The target is the Thoeris anti-defense 2-like domain-containing protein from Selenomonadaceae.

Target sequence: MTFGDALELAKAGKILRRKGWLEGDRLICNYTNDMQPFLEVSYEDKEPIPYFAGNPDLFASDWEVVNAV

Starting antibody Fv, with heavy (HC) and light (LC) chains each numbered sequentially: VH: QVELVQSGAEVKKPGESLKISCKGSGYTRRPHVDGWVRQAPGKGLEWMGEILKRLDFTEYSPSFQGQVTISADKSISTAYLQWSSLKASDTAMYYCARRRIGRKYLDYWGQGTLVTVSS VL: DIALTQPASVSGSPGQSITISCTGTSSNVVNKHSVSWYQQHPGKAPKLMIYETSKRPSGVSNRFSGSKSGNTASLTISGLQAEDEADYYCSSYDQYLSRFVFGGGTKLTVL

Modelled complex:
Amino acid sequence: MTFGDALELAKAGKILRRKGWLEGDRLICNYTNDMQPFLEVSYEDKEPIPYFAGNPDLFASDWEVVNAV
Amino acid sequence: QVELVQSGAEVKKPGESLKISCKGSGYTRRPHVDGWVRQAPGKGLEWMGEILKRLDFTEYSPSFQGQVTISADKSISTAYLQWSSLKASDTAMYYCARRRIGRKYLDYWGQGTLVTVSS
Amino acid sequence: DIALTQPASVSGSPGQSITISCTGTSSNVVNKHSVSWYQQHPGKAPKLMIYETSKRPSGVSNRFSGSKSGNTASLTISGLQAEDEADYYCSSYDQYLSRFVFGGGTKLTVL
């Protein structure tokens, strides 16, 4: 899916990744204490950090939801 | 201003199929997620799953995965909950509940649909 | 599995304050997420009373307040009235599992 569709799903509380990311790499939408949305990324299941999208991610079409199988 | 109106009560026998509906009104353009909540007689609330209609994306609680189908018709602002083969243990009150995208709480609730499954 | 634990029942006299607790059984369900509270009178649909841990929807009395400390959320009802007699459910959205979780519910009795 496109980044735009991935962002909508992230805002709905779903966990996203690109197909080429390592296992355990996760993108989520989180909120500040005053409810301002921001994106977080977790690399290799480590503690999340702020996500800053670059053009490769913004224009990617290989975004997917991480299934909780 | 949002109203969720559910289909009427159902009395069914085990093995029968059923599709119940939840129709929203008062919405025009805001993105939302439609969910289903079960309440067995004398029991608590159980979240069953939800659908993001714009992307046709459905999430199920593990307890209900493969037991029900959640679907929607975007053209009439309606969500559905469906069983292919009802069991007596499916007897419960079923609520639809709606949230805005980005909100983690259910601010709009339907009136409930009582489903009774008995032999 | 992730669960929210509530006391089965609480009671109070008119005019008193009471508190209903909601504790996550997993380490971060309540601690890292906002909590919502729902009131349900017999035969009625649930009604949102508190959202985002401590906020009240329009039309909900300021007698209802919410707070959170660690992995426990609390609903406090001050100036208890007979109409407050209902079942109360906490809920949280678990972002790891991408799902809502409800507490088992608390029956509030006004004596």
């Amino acid at each position: 899916m496109t980044f735009g569709d991935a962002l909508e799903l992230a805002k709905a509380g779903k966990i996203l990744r690109r197909k080429g990311w390592l296992e355990g790499d996760r993108l989520i939408c989180n909120y500040t204490n005053d409810m301002q949305p921001f994106l977080e990324v977790s690399y290799e299941d480590k503690e999340p950090i702020p996500y800053f999208a670059g053009n490769p991610d913004l224009f990617a079409s290989d975004w997917e939801v991480v299934n909780a199988v | 201003q949002v109203e969720l109106v559910q289909s009427g009560a159902e009395v069914k026998k085990p093995g029968e199929s059923l599709k119940i509906s939840c129709k929203g009104s008062g919405y025009t353009r805001r993105p939302h997620v439609d969910g289903w909540v079960r309440q067995a007689p004398g029991k608590g609330l159980e979240w069953m799953g939800e659908i993001l209609k714009r992307l046709d994306f459905t999430e199920y609680s593990p307890s209900f995965q493969g037991q029900v189908t959640i679907s929607a018709d975007k053209s009439i602002s309606t969500a559905y909950l469906q069983w292919s083969s009802l069991k007596a243990s499916d007897t419960a009150m079923y609520y639809c509940a709606r949230r805005r995208i980005g909100r983690k709480y259910l601010d709009y609730w339907g009136q409930g649909t009582l489903v009774t499954v008995s032999s | 599995d992730i669960a929210l634990t509530q006391p089965a029942s609480v009671s109070g006299s008119p005019g008193q304050s009471i508190t209903i607790s909601c504790t996550g059984t997993s380490s971060n369900v309540v601690n890292k997420h906002s909590v919502s509270w729902y009131q349900q009178h017999p035969g009625k649909a649930p009604k949102l009373m508190i959202y985002e841990t401590s906020k009240r929807p329009s039309g909900v009395s300021n007698r209802f307040s919410g707070s959170k400390s660690g992995n426990t959320a609390s609903l406090t009802i001050s100036g208890l009235q007979a109409e407050d007699e209902a079942d109360y459910y906490c809920s949280s959205y678990d972002q790891y599992l991408s799902r809502f979780v409800f507490g088992g519910g608390t029956k509030l009795t006004v004596l």

All structures here are modelled, so every effect on binding is a prediction rather than a measurement.

## Variant 1: LC S98Y

LC S98, in CDR-L3, hydrogen bonds to the backbone of target G13. Replacing it with tyrosine leaves computed binding about level. The tyrosine packs against target K14, I15, V65 and A68 and bonds to the I15 and V66 backbones. These gains may be offset by losing the G13 bond and another between LC Q95 and target C29. Serine stays.

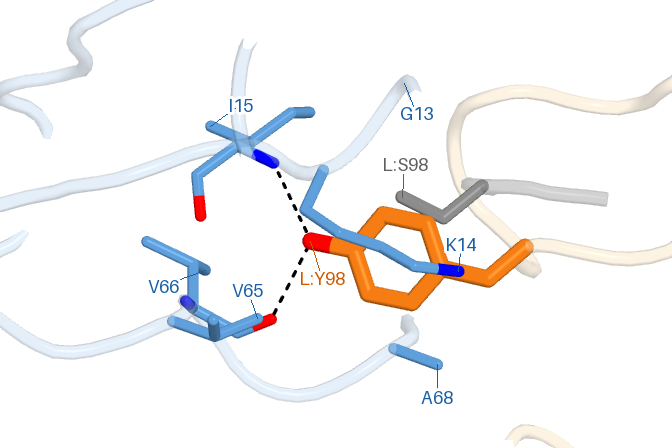
LC S98Y, with the old side chain gray, the new one orange, and target residues including G13, I15 and V66 blue. These views use one predicted model apiece and draw its polar contacts as dashes; the text counts only contacts that most of the models share.

## Variant 2: HC P31R + LC L97A

Neither HC P31 in CDR-H1 nor LC L97 in CDR-L3 touches the target consistently. With arginine and alanine in their respective places, computed binding goes up, and both mutations enter the working design. HC R31 forms a salt bridge with E8 on a target helix, while LC A97 only grazes target A68. The charge pair is the likelier cause, although neither mutation is tested alone.

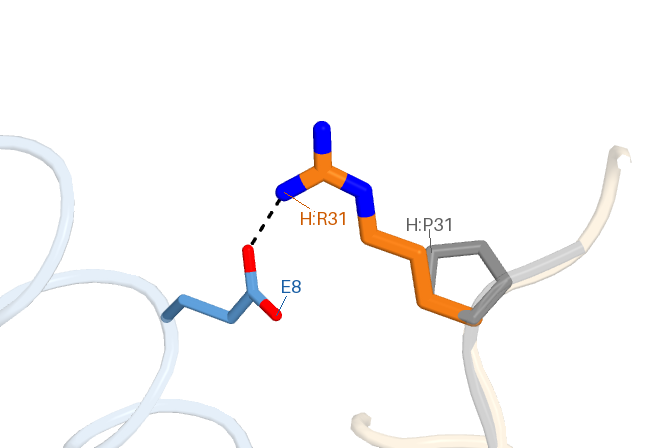
HC P31R beside target E8.

## Variant 3: HC F57Y

This mutation adds a hydroxyl to a CDR-H2 ring that lies against target L9, K14 and V65. Predicted binding is essentially unchanged, and phenylalanine is retained. Tyrosine meets the same residues, suggesting that the ring does the work.

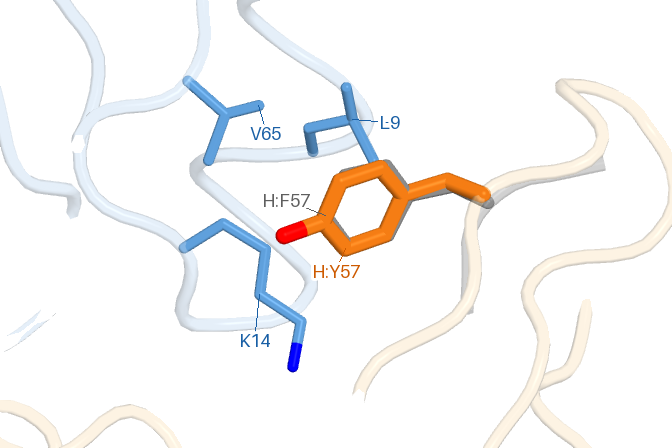
HC F57Y with target L9, K14 and V65.

## Variant 4: HC R99E

HC R99, in CDR-H3, hydrogen bonds to the target A12 backbone while sitting near the similarly charged target K14. The glutamate variant is predicted to bind far worse and is discarded. It cannot be placed reliably on the target, so its contacts are unknown. Glutamate cannot donate the backbone bond, which may matter more than relieving repulsion.

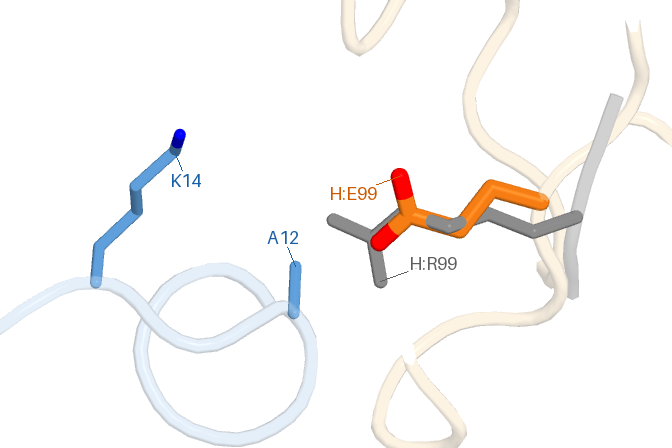
HC R99E near target A12 and K14.

## Variant 5: HC K104R

Arginine replaces a CDR-H3 lysine that only brushes target K11, A12, G13 and Y31. Computed binding goes up, and the mutation joins the working design. HC R104 bonds to the target K11 backbone and rests against Y31, plausibly helped by its longer reach. Elsewhere, LC Q95 and Y96 gain packing with target I28, and LC Q95 bonds to target N30, while HC L52 loses contact with target E8.

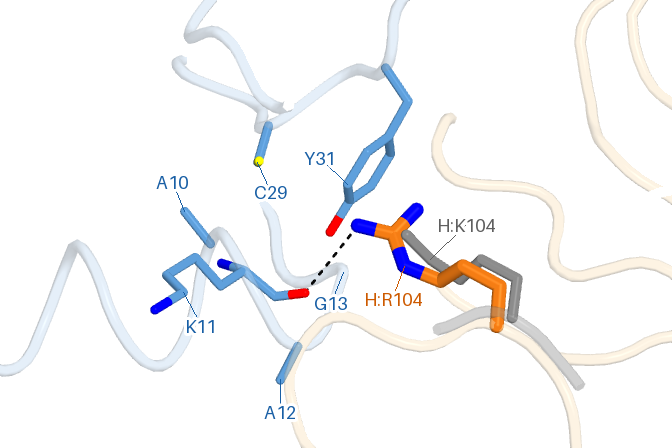
HC K104R with target residues including K11 and Y31.

## Variant 6: LC Y93P

In CDR-L3, LC Y93 lies against target G13 and hydrogen bonds to its backbone and to target K14. Proline sends computed binding sharply down and is rejected. No dependable model of the complex emerges, but proline lacks both the aromatic ring and the hydroxyl, and may also distort the loop.

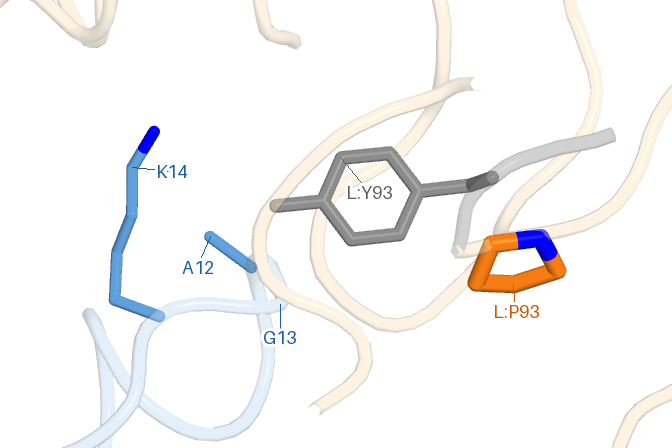
LC Y93P beside target A12, G13 and K14.

## Variant 7: HC R104T

Threonine replaces the arginine that reaches target Y31 and the K11 backbone. This variant is predicted to bind much worse, so arginine remains. Its position on the target is uncertain, though a short, beta-branched side chain probably cannot span the gap to Y31.

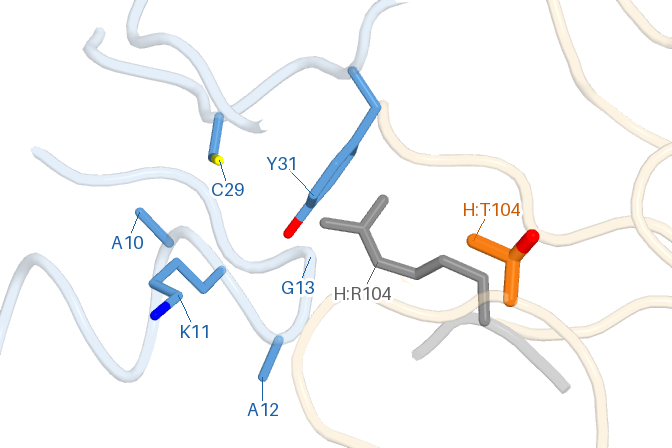
HC R104T with nearby target residues, including K11 and Y31.

## Variant 8: LC H33N

LC H33, in CDR-L1, has no lasting target contact. Asparagine makes little difference to computed binding and is not adopted. It also stays clear of the target, which may explain the result. Elsewhere, HC R104 switches its backbone bond from target K11 to C29, and LC Y93 loses its bond to target K14.

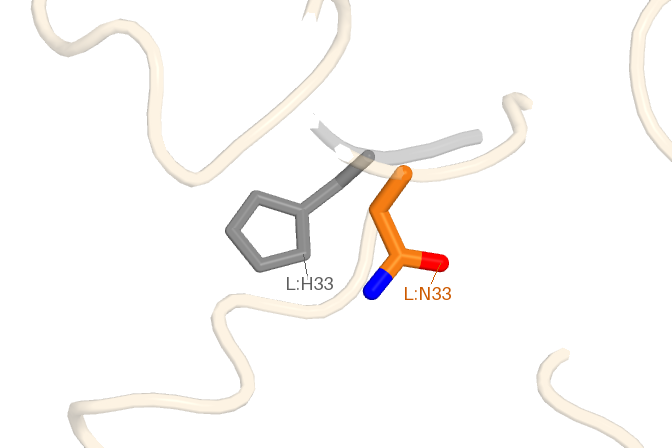
LC H33N, with no target residue close enough to draw.

## Variant 9: HC V33S + LC S98A

HC V33 in CDR-H1 skims target A12, and LC S98 bonds to the target G13 backbone. When they become serine and alanine, computed binding goes down steeply, and the pair is dropped. No reliable binding arrangement is found. Losing the LC hydroxyl or the valine's support of nearby loops could be responsible, but the effects cannot be separated.

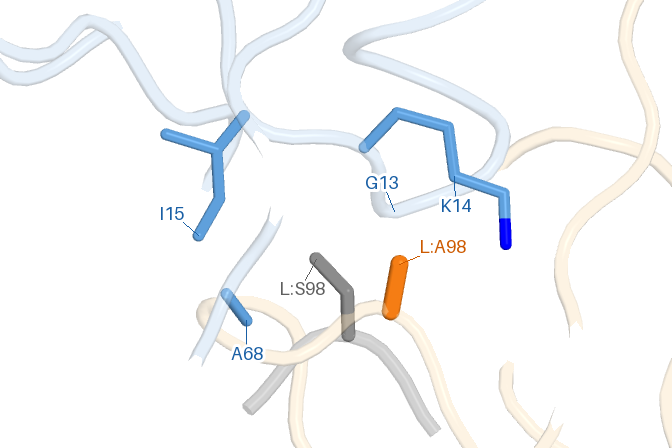
LC S98A, with the variant laid onto the earlier design's pose, near target G13, K14, I15 and A68.

## Variant 10: HC E50D + LC S98Q

These mutations shorten HC E50, a CDR-H2 salt-bridge partner of target K14, and lengthen LC S98, which bonds to target G13. The variant is predicted to bind far worse, and neither is kept. Its contacts are unresolved. Aspartate may fall short of K14, or glutamine may fit poorly against the target loop.

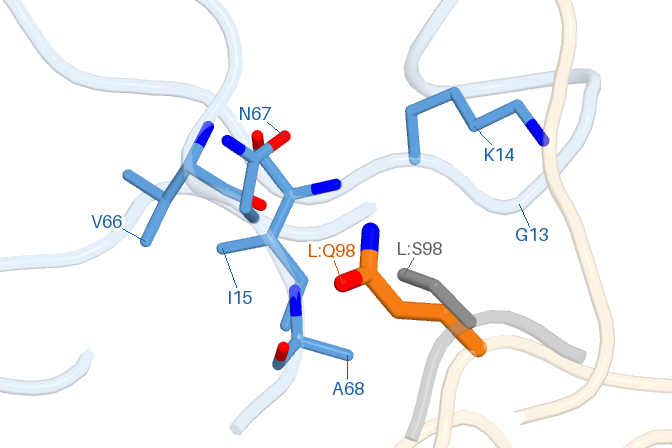
LC S98Q with target residues including G13, K14 and I15.

## Variant 11: HC R104L

Leucine removes the charge from the side chain that contacts target K11 and Y31. Computed binding holds about steady, and the working design keeps arginine. Leucine still packs against Y31, although the K11 bond disappears, as do LC Q95's contacts with target I28 and N30. Set beside threonine, this suggests that reaching Y31 matters more than charge.

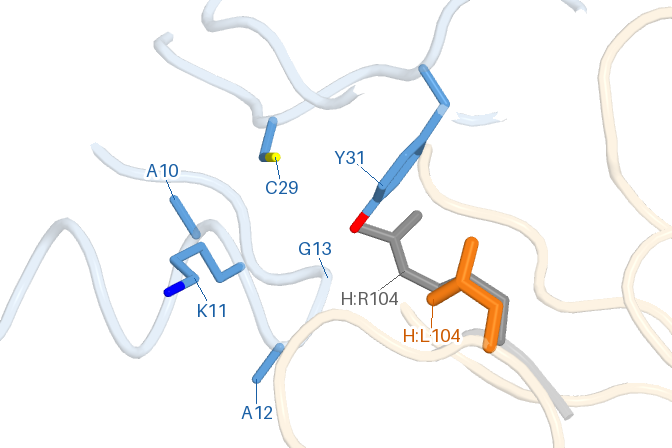
HC R104L near target K11, Y31 and their neighbours.

## Variant 12: HC G102L

HC G102, in CDR-H3, uses its backbone to hydrogen bond with target Y31 and the K11 backbone. With leucine here, the antibody is predicted to bind better and becomes the working design. The Y31 bond survives, while the K11 bond gives way to packing against target K11 and P37. HC R104 also gains a bond to target Y31, and HC L52 regains target E8. Leucine probably covers nonpolar surface that glycine leaves exposed.

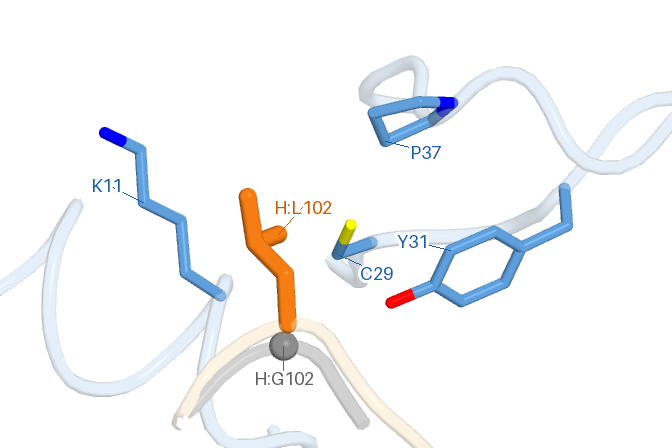
HC G102L among target K11, C29, Y31 and P37.

## Variant 13: HC I101L

The adjacent HC I101 sits against E8, K11 and A12 on the target helix. Its isomer leucine produces no clear change in predicted binding and is not carried forward. The same contacts persist, so this patch appears tolerant of either branching pattern.

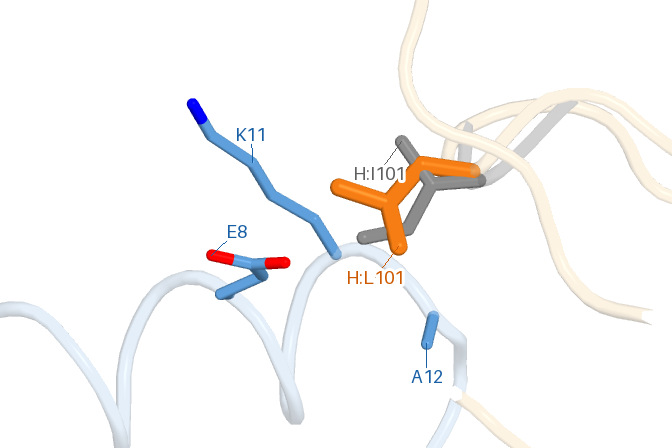
HC I101L against target E8, K11 and A12.

## Variant 14: HC F57Y

Tyrosine again replaces the phenylalanine touching target L9, K14 and V65, now with HC L102 and R104 present. Computed binding stays about the same, and phenylalanine remains. The contacts are preserved, and the hydroxyl apparently finds no target partner.

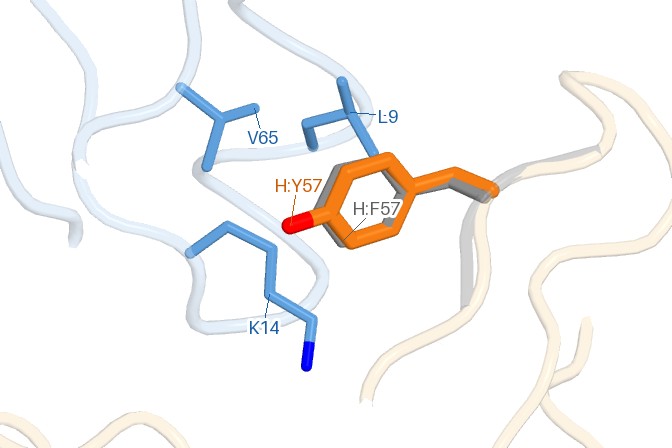
HC F57Y beside target L9, K14 and V65.

## Variant 15: LC Y93E

In the working design, LC Y93 covers target G13 and bonds to its backbone. Computed binding goes down with glutamate, so tyrosine is kept. LC E93 makes no stable target contact. New contacts from LC Y96 to target A68 and from the LC S98 backbone to target K14 seem insufficient to replace the ring and its hydrogen bond.

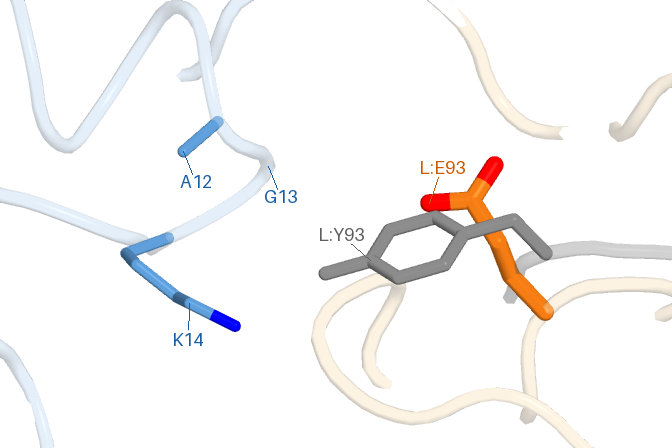
LC Y93E near target A12, G13 and K14.

## Variant 16: HC R104F

HC R104 now both packs and hydrogen bonds with target Y31, besides bonding to the K11 backbone. The phenylalanine variant is predicted to bind worse and is set aside. Its ring contacts target A12, G13 and Y31 without hydrogen bonds. HC L102 gains packing with target Y31, but HC I101 loses target E8. Since leucine is tolerated at HC 104 in an earlier background, rigid bulk may matter alongside the lost bonds.

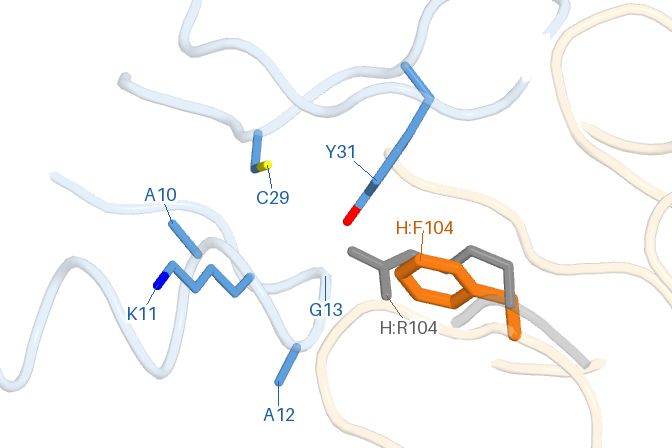
HC R104F with target residues including A12, G13 and Y31.

## Variant 17: HC F57Y + HC R100K

HC F57 touches target L9, K14 and V65, whereas HC R100 in CDR-H3 has no regular target partner. Together, the two conservative mutations leave computed binding roughly where it is, and neither is adopted. Tyrosine keeps the ring's contacts and lysine makes none, which likely explains the result. HC R31 loses its packing with target E8 but retains the salt bridge.

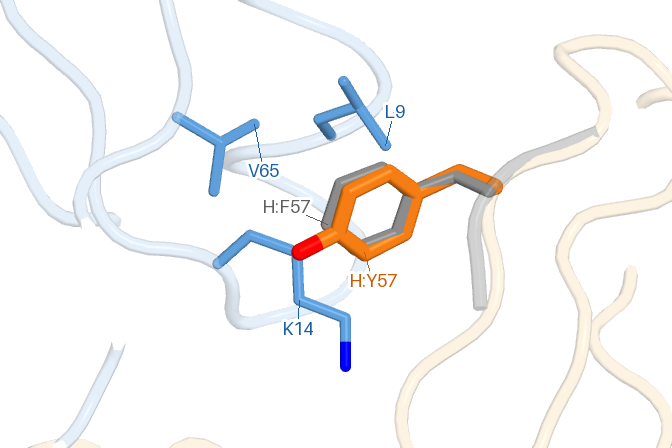
HC F57Y alongside target L9, K14 and V65.

## Variant 18: HC R54S + HC I101L

HC R54, in CDR-H2, forms salt bridges with target D5 and E8 and packs against E8, while HC I101 touches target E8, K11 and A12. With serine and leucine substituted, predicted binding is comparable, and the working design stands. HC S54 hydrogen bonds to E8, HC L101 keeps only K11 and A12, and HC L52 loses E8. The contacts do not explain why these losses cost so little.

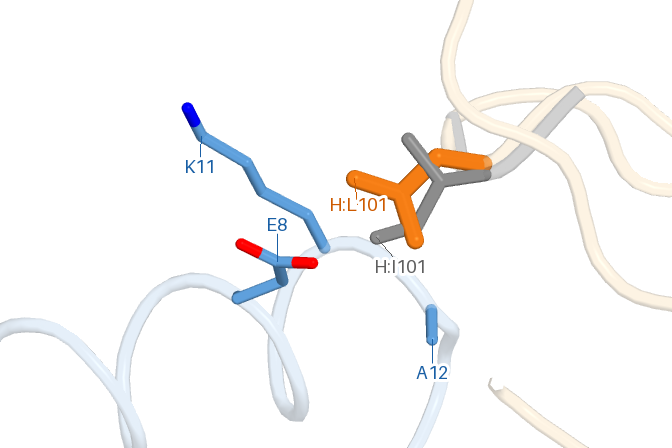
HC I101L with target E8, K11 and A12.

## The resulting design

The best design carries HC P31R + HC G102L + HC K104R + LC L97A. It is predicted to bind far better than the starting antibody, with moderate confidence in the modelled interface.

Final sequence: VH: QVELVQSGAEVKKPGESLKISCKGSGYTRRRHVDGWVRQAPGKGLEWMGEILKRLDFTEYSPSFQGQVTISADKSISTAYLQWSSLKASDTAMYYCARRRILRRYLDYWGQGTLVTVSS VL: DIALTQPASVSGSPGQSITISCTGTSSNVVNKHSVSWYQQHPGKAPKLMIYETSKRPSGVSNRFSGSKSGNTASLTISGLQAEDEADYYCSSYDQYASRFVFGGGTKLTVL

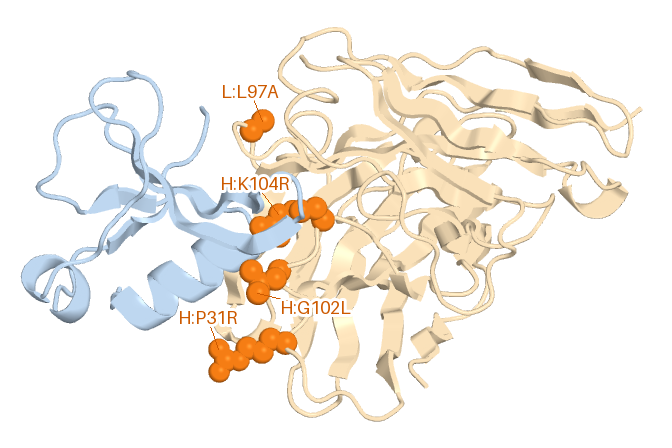
The final complex, with the target pale blue, the binder pale orange and the mutated side chains as orange spheres.

## What the target asks of a binder

Along the target helix, the predictions favor positive charge near E8 combined with nonpolar packing. HC R31 supplies such a charge, although its benefit is seen only together with LC L97A, and HC R54 appears replaceable, at least alongside HC I101L. HC L52, L55, F57 and I101 provide the packing, with tyrosine about equivalent at HC 57 and leucine at HC 101.

Around target A12, G13 and K14, the models favor keeping the backbone hydrogen bonds from HC R99 and LC Y93, while the acidic HC E50 and E59 pair with K14. LC 98 accepts serine or tyrosine. The clearest individual gains lie near target K11, Y31 and P37, where the predictions favor leucine at HC 102 and arginine at HC 104, with leucine comparable at the latter in the background tested.

The predictions argue against glutamate at HC 99, proline or glutamate at LC 93, and threonine or phenylalanine at HC 104. They also disfavor HC V33S + LC S98A and HC E50D + LC S98Q, without showing which member of either pair is responsible.